# Minibinder variants against a Leptospiraceae CoA-binding protein

The target was the CoA-binding protein of a Leptospiraceae bacterium.

Target sequence: MENVVLEKLKKKDLKIFLIGATNDKTKYGNTIYRDLKSKNIEVYGINPKATTIENDKAYHTIHEPNVKPDILNFVVPPKIGIEIIRDAINSGFDNFWLQPGAESEEIISLLEANKKNYLAHSCVMVQTR

Starting binder: MAERYKEKLRERLENLSPQLPPETARYLFERLEKAKTLDDLKAFLKEQKKEFGKDDEDNWMPRNFFEQQLKEAERLRRRERRRRRRSR

Co-folded model of the target and the binder:
């Protein structure tokens, strides 16, 4: 049996919130956003400073999209990510994907303590090929 | 032990590589394959953490990636030493 978060990739109408999506083409958050779009995956870009990403509507917080995501995918520094994760846990989100480098021992301990599903060390671009 | 962790690290590096320039990724895989022991793997990880630590905030992902892998490698090395002590 594989990871619960990874299994969500098999869902027909997969919805991903990409925390750290950006218009800066030199950043990983842009690369991931464009890749997921190219695969016809419903991706919602979460960025506190952007109203659009790649000419699509973007959202300042995980609470602004009017949909329930299957996965929260994190591409922000752990110090930023942990605060958003605390908020997401308190709001009933269940499935967390930490891009390579976005994880920390503190984040993983927090998710485990709250019995949340998570995947670390894996890249969503690689896993959706 | 060292070989099992090296295989795990190879997989993780494959997942990191899309965010790296292709020649950087090739170099990293080359260096990883030369490592034979946990001490070799620690030295590799320490070197990469340092190399990605030289630049600005644009390298935070690979820097943290290698930092987290180094912490795991250090834990495994301590476990290996404890096992050797018990078998004496």
């Amino acid at each position: 049996m594989e990871n619960v978060v990874l299994e969500k990739l098999k869902k027909k109408d997969l919805k991903i919130f990409l925390i750290g999506a950006t218009n800066d083409k030199t950043k990983y958050g842009n690369t991931i956003y464009r890749d997921l779009k190219s695969k016809n995956i419903e991706v919602y870009g979460i960025n506190p400073k952007a109203t659009t990403i790649e000419n699509d509507k973007a959202y300042h917080t995980i609470h602004e999209p009017n949909v329930k995501p299957d996965i929260l995918n994190f591409v922000v520094p752990p110090k930023i990510g942990i605060e958003i994760i605390r908020d997401a846990i308190n709001s009933g989100f269940d499935n967390f994907w930490l891009q390579p480098g976005a994880e920390s021992e503190e984040i993983i301990s927090l998710l485990e303590a709250n019995k949340k599903n998570y995947l670390a060390h894996s890249c969503v671009m690689v896993q959706t090929r | 032990m060292a070989e099992r962790y090296k295989e795990k690290l190879r997989e993780r590096l494959e997942n990191l590589s899309p965010q790296l320039p292709p020649e950087t990724a090739r170099y990293l895989f080359e260096r990883l394959e030369k490592a034979k022991t946990l001490d070799d793997l620690k030295a590799f990880l320490k070197e990469q953490k340092k190399e990605f630590g030289k630049d600005d905030e644009d390298n935070w992902m690979p820097r943290n990636f290698f930092e987290q892998q180094l912490k795991e490698a250090e834990r495994l090395r301590r476990r290996e030493r404890r096992r050797r002590r018990r078998s004496r």

All structures and outcomes described here were computed, and none was measured in an experiment.

## Arg12Ser + Asn64Val

In the binder's first helix, Arg12 lay against the target's His121. In its fourth, Asn64 hydrogen-bonded to the target backbone at Gly101 and Glu103. The variant scored far below the starting design and could not be placed reliably on the target. Valine's side chain cannot form those hydrogen bonds, which may have contributed.

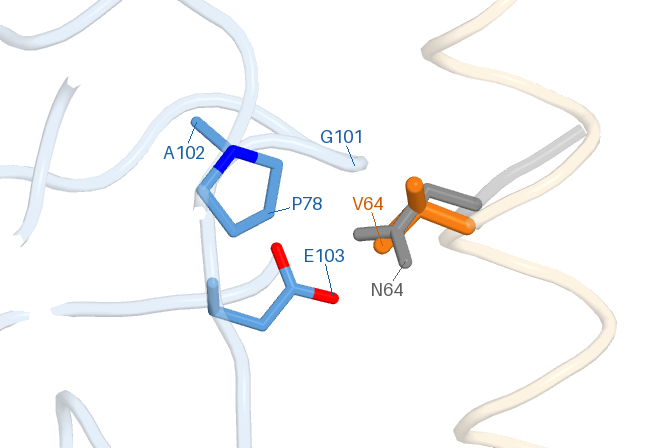
Asn64Val near target Gly101 and Glu103, with the old side chain gray, the new one orange and target residues blue. Dashes in these pictures mark polar contacts in a single prediction; the text goes by what most predictions agree on, which may be fewer bonds.

## Arg12Leu + Pro18Asp

Arg12 touched the target's His121, and the binder's loop residue Pro18 rested on target Met125 and Val126. Predicted binding was much weaker. Leucine still reached His121, but aspartate kept only Val126, and the binder's Asn15 lost its original hydrogen bonds. A charge probably suited this nonpolar patch poorly.

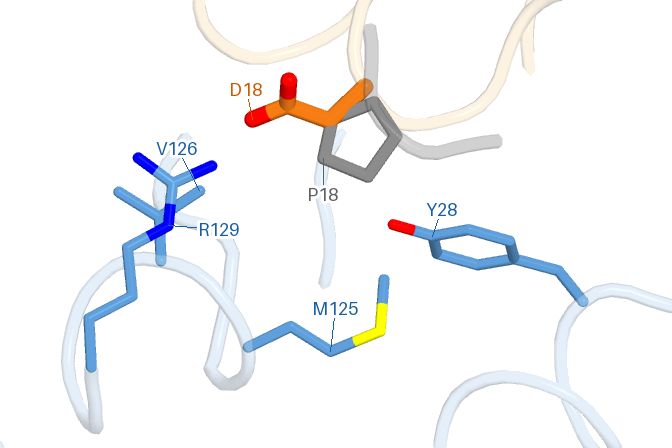
Pro18Asp beside target Met125 and Val126.

## Arg12Val + Asn64Asp

These swaps replaced the binder's contact with target His121 and the amide that bonded to target Gly101 and Glu103. Predicted affinity fell sharply, and no dependable binding arrangement emerged. Aspartate has asparagine's shape but cannot donate hydrogen bonds, and it may also have been repelled by Glu103.

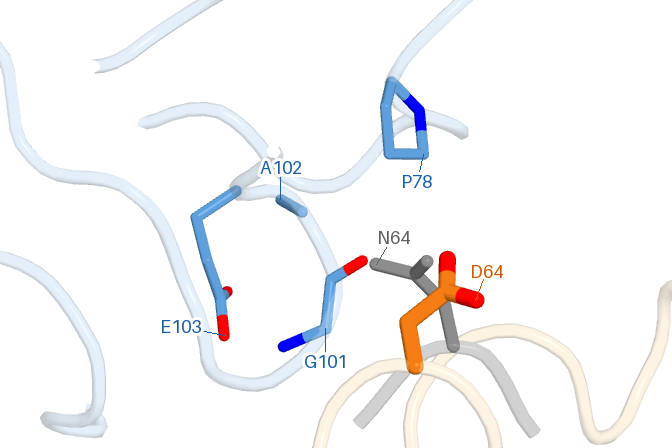
Asn64Asp near target Gly101 and Glu103.

## Leu16Ala + Asn64Gln

Leu16, in the binder's first helix, packed against target Pro100, next to the backbone held by binder Asn64. The predicted effect was strongly negative. Alanine still touched Pro100, while glutamine met target Pro78 and Gly101 without the hydrogen bonds. The longer amide probably overshot its partners, and alanine offered less nonpolar surface.

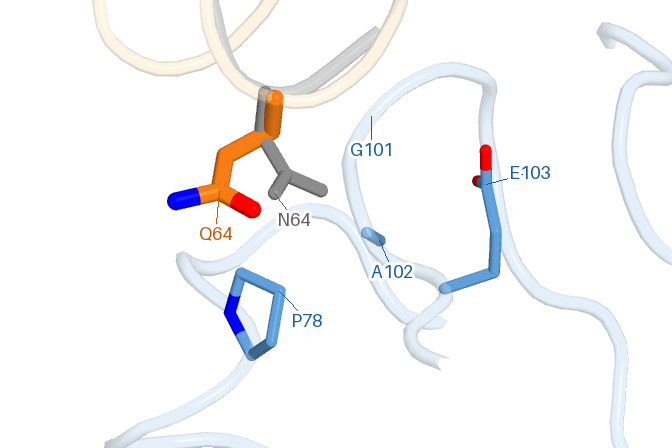
Asn64Gln with target Pro78, Gly101 and Glu103.

## Arg12Leu + Gln69Lys

Arg12 leaned on the target's His121, while Gln69, in the binder's fourth helix, only grazed His121 and Glu103. This variant scored below the starting design. Leucine kept the His121 contact and lysine added a hydrogen bond to it, but binder Asn15 lost target Val126 and Gln127. Those losses may have outweighed the new bond.

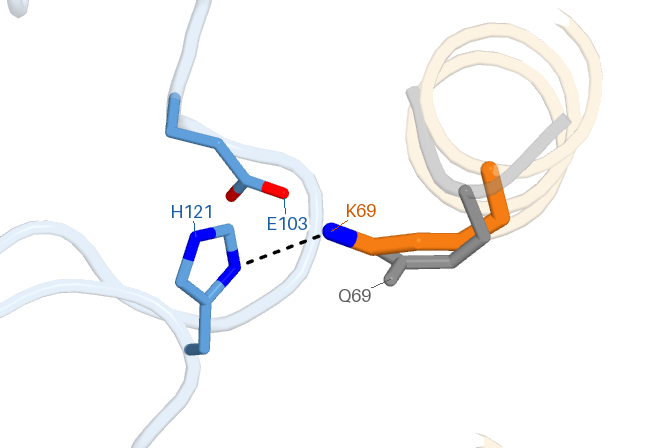
Gln69Lys near target Glu103 and His121.

## Asn15Ile + Asp58Gln

Asn15, in the binder's first helix, sat against target Ser122, Cys123 and Val126, hydrogen-bonding to Gln127 and the Cys123 backbone. Binder loop residue Asp58 formed a salt bridge with target Lys27. Together the swaps were expected to hurt. Isoleucine touched only target Pro100 and Ser122, and glutamine found no lasting partner. Losing polar anchors at both sites was the likely cost.

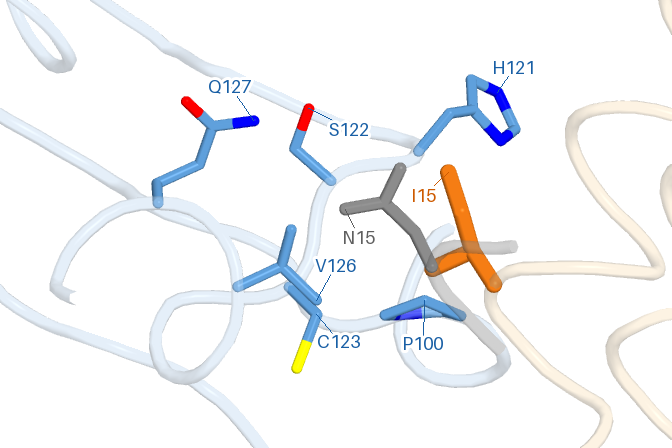
Asn15Ile among target Pro100, Ser122, Cys123 and Gln127.

## Arg12Tyr + Gln19Asp

Arg12 contacted target His121, and Gln19, in a binder loop, contacted target Tyr28. Predicted affinity fell steeply. Both new residues kept those partners, but binder Pro18, Phe65 and Gln68 lost contacts. Aspartate may have been unwelcome beside the aromatic ring, though its effect could not be separated from the loss of arginine.

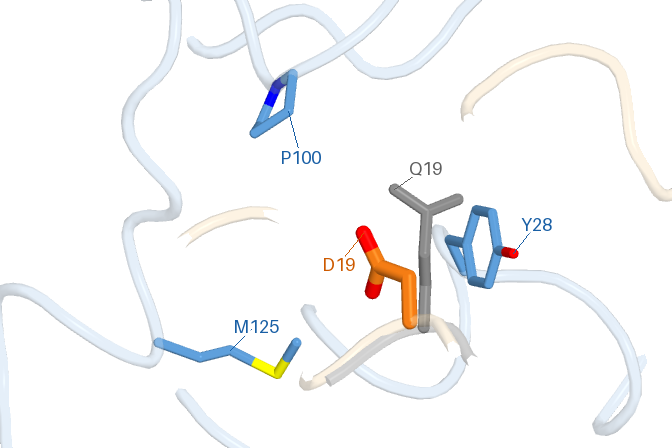
Gln19Asp near target Tyr28 and Met125.

## Arg12Ile + Asp58Glu

The binder's Arg12 met target His121, and its Asp58 paired with target Lys27. The variant scored far below the starting design. Isoleucine still met His121, but glutamate lost the salt bridge despite keeping the charge. That pairing apparently depended on side-chain length too.

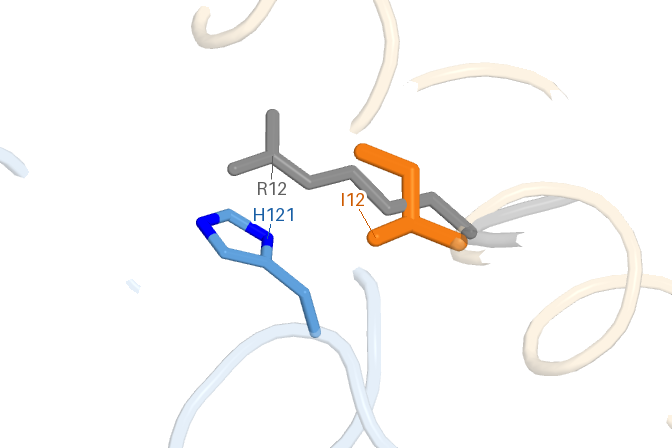
Arg12Ile beside target His121.

## Gln19Phe + Asp56Pro

Gln19 touched only the target's Tyr28, and binder loop residue Asp56 had no lasting target contact. Predicted binding was stronger, and this variant became the best design so far. Phenylalanine reached target Tyr28, Ile32, Cys123 and Met125. Binder Trp60 gained target Tyr28 and Ala102 while leaving Pro78, and binder Gln69 hydrogen-bonded to target His121. The ring probably filled a hydrophobic pocket, although proline, still out of contact, may have helped by stiffening its loop.

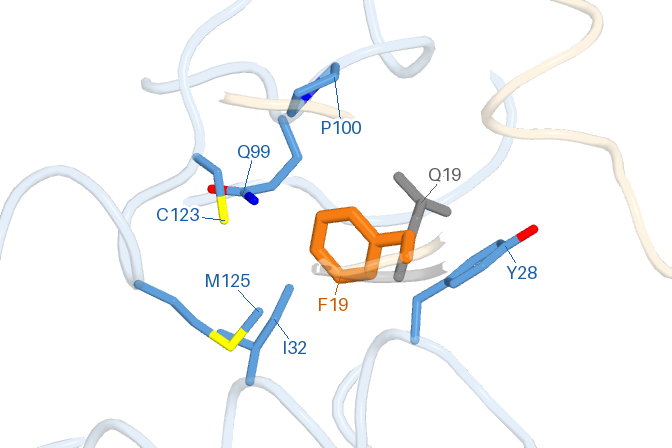
Gln19Phe among target Tyr28, Ile32, Cys123 and Met125.

## Gln68Met + Arg83Gly

In the binder's fourth helix, Gln68 lay against target Glu103, while Arg83 had no regular partner on the target. The variant scored above the best design so far and replaced it, with both swaps carried forward. Methionine extended along target Glu103, Ser104 and Glu105, and glycine made no steady contact. The flexible, nonpolar side chain plausibly covered this stretch better, though it was not tested alone.

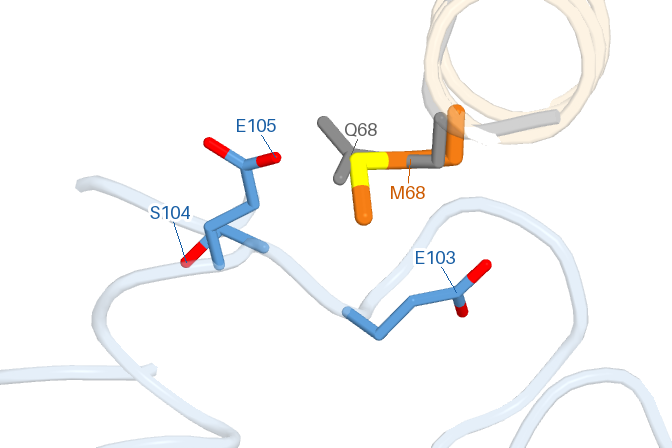
Gln68Met along target Glu103, Ser104 and Glu105.

## Phe44Leu + Lys71Arg

Phe44, in the binder's third helix, was off the interface, and Lys71, in the fourth, just brushed target Glu105. Predicted affinity was essentially unchanged, so neither swap was kept. Arginine formed a salt bridge with Glu105, perhaps a redundant one, since binder Arg75 already paired with it.

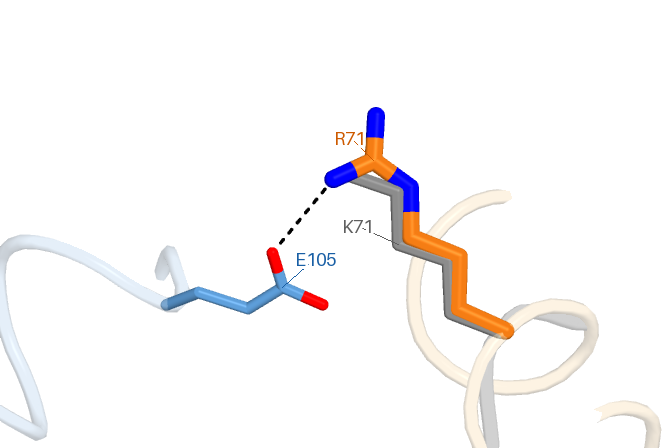
Lys71Arg beside target Glu105.

## Phe29Leu + Arg86Pro

Neither Phe29, in the binder's second helix, nor Arg86, in its tail, engaged the target. The predicted effect was neutral, and the swaps were left out. Their replacements also stayed clear of the target, which probably explained the tie.

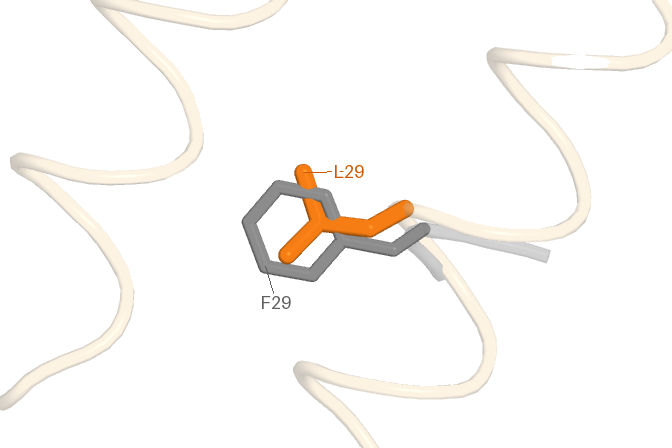
Phe29Leu, with no target residue close enough to draw.

## Met61Thr + Gln69Tyr

In the binder's fourth helix, Met61 packed against target Tyr28 and Gln69 hydrogen-bonded to target His121. Predicted binding was far weaker than for the best design so far. The new residues kept both interactions, but binder Asn15 lost its packing against target Cys123 and Val126, and binder Leu16 left target Pro100. The shorter threonine or bulkier tyrosine may have displaced the first helix.

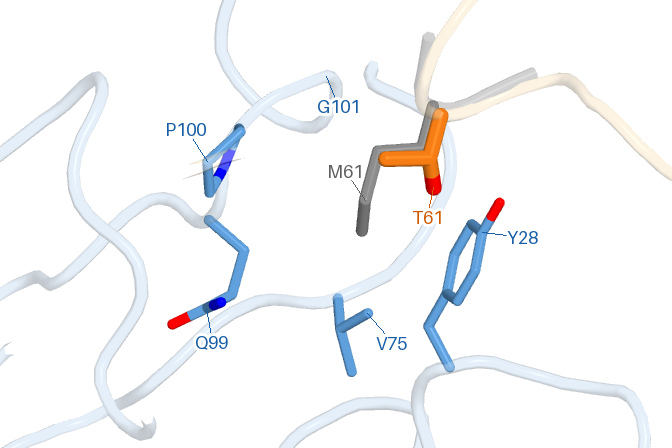
Met61Thr near target Tyr28, Val75 and Gln99.

## Arg31Lys + Lys49Ala

Arg31 and Lys49, in the binder's second and third helices, had no consistent target partners. The variant scored level with the best design so far and was not adopted. Neither new residue gained a partner, so these sites appeared to matter little.

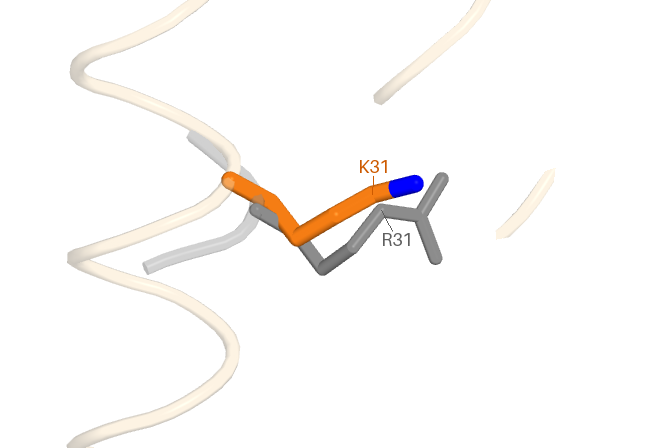
Arg31Lys, with no target residue near enough to show.

## Asn59Gln + Arg88Gln

Asn59, early in the binder's fourth helix, skimmed target Tyr28, and the terminal Arg88 made no stable contact. Predicted binding held steady, and the swaps were not retained. Gln59 likewise only skimmed Tyr28 and Gln88 stayed free, leaving the interface much as before.

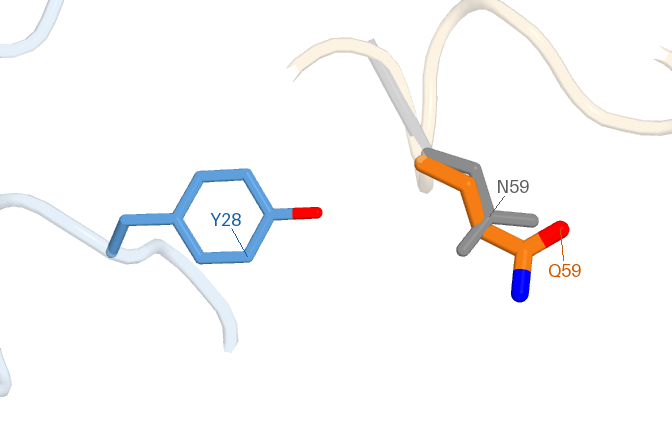
Asn59Gln beside target Tyr28.

## Asn15Tyr + Arg75Lys

The binder's Asn15 hydrogen-bonded to target Gln127 and the Cys123 backbone, and its fourth-helix Arg75 paired with target Glu105. Predicted affinity fell. Lysine preserved the salt bridge, and tyrosine kept the Gln127 bond and added packing against target His121. However, the backbone bond disappeared and binder Pro18 left target Val126, suggesting that extra bulk could not replace asparagine's fit.

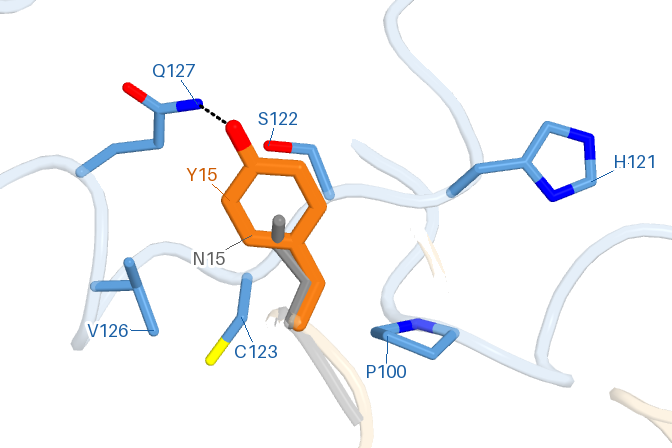
Asn15Tyr among target His121, Cys123, Val126 and Gln127.

## Asn15Lys + Pro18Glu

Asn15 anchored the binder at target Cys123 and Gln127, and nearby Pro18 rested on target Val126. The pair was expected to hurt badly, and the variant's position on the target was uncertain. Long, charged side chains probably suited neither the close hydrogen-bonding site nor the nonpolar patch.

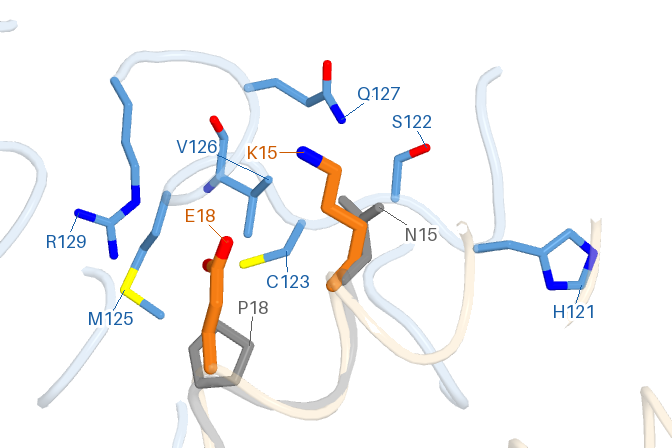
Asn15Lys + Pro18Glu overlaid on the earlier design's pose, near target Cys123, Val126 and Gln127.

## Leu16Lys + Gln69Arg

The binder's Leu16 covered target Pro100, and its Gln69 bonded to target His121. The variant scored far below the best design so far and had no trustworthy placement. Burying lysine's charge against proline was a plausible cause, though arginine may have contributed.

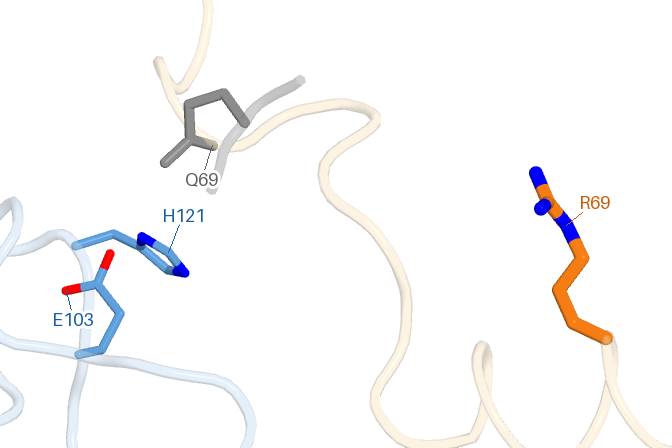
Gln69Arg overlaid on the earlier design's pose, near target Glu103 and His121.

## Final design

The best design overall carried Gln19Phe + Asp56Pro + Gln68Met + Arg83Gly. It scored far above the starting binder, and its interface was predicted with confidence.

Final binder: MAERYKEKLRERLENLSPFLPPETARYLFERLEKAKTLDDLKAFLKEQKKEFGKDPEDNWMPRNFFEMQLKEAERLRRRERRGRRRSR

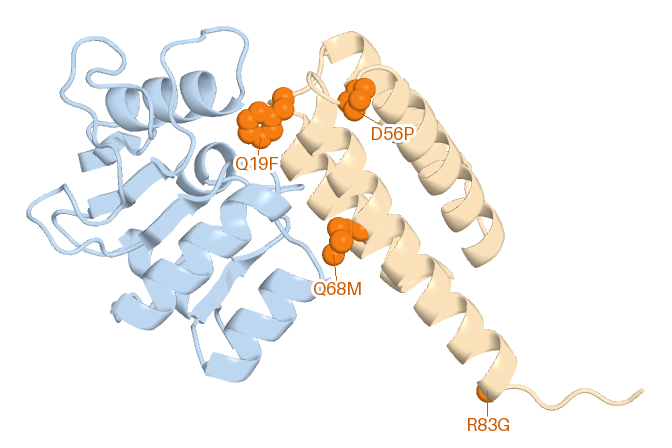
The final complex, with the target pale blue, the binder pale orange and changed side chains as orange spheres.

## What the target wants from a binder

The predictions favored nonpolar packing alongside precisely placed polar groups, although every swap was tested in a pair, so individual credit remained an inference. Binder position 19 suited an aromatic ring against target Tyr28, Ile32, Cys123 and Met125, and position 68 suited methionine along target Glu103 to Glu105. Binder Leu16 and Phe65 covered target Pro100, Pro18 met target Val126, and Trp60 and Met61 packed around target Tyr28.

Among polar residues, the predictions favored short amides at binder positions 15 and 64 for hydrogen bonds to the target backbone, aspartate at 58 for target Lys27, and a positive charge at 75 for target Glu105. They also favored keeping binder Arg12 and Gln69 beside target His121. Every variant replacing Arg12 scored lower, though the contacts did not explain why.

The predictions argued against charges at binder positions 15, 16, 18 and 19, and against lengthening Asp58 or Asn64. Swaps confined to the edge of the interface or beyond it made little predicted difference.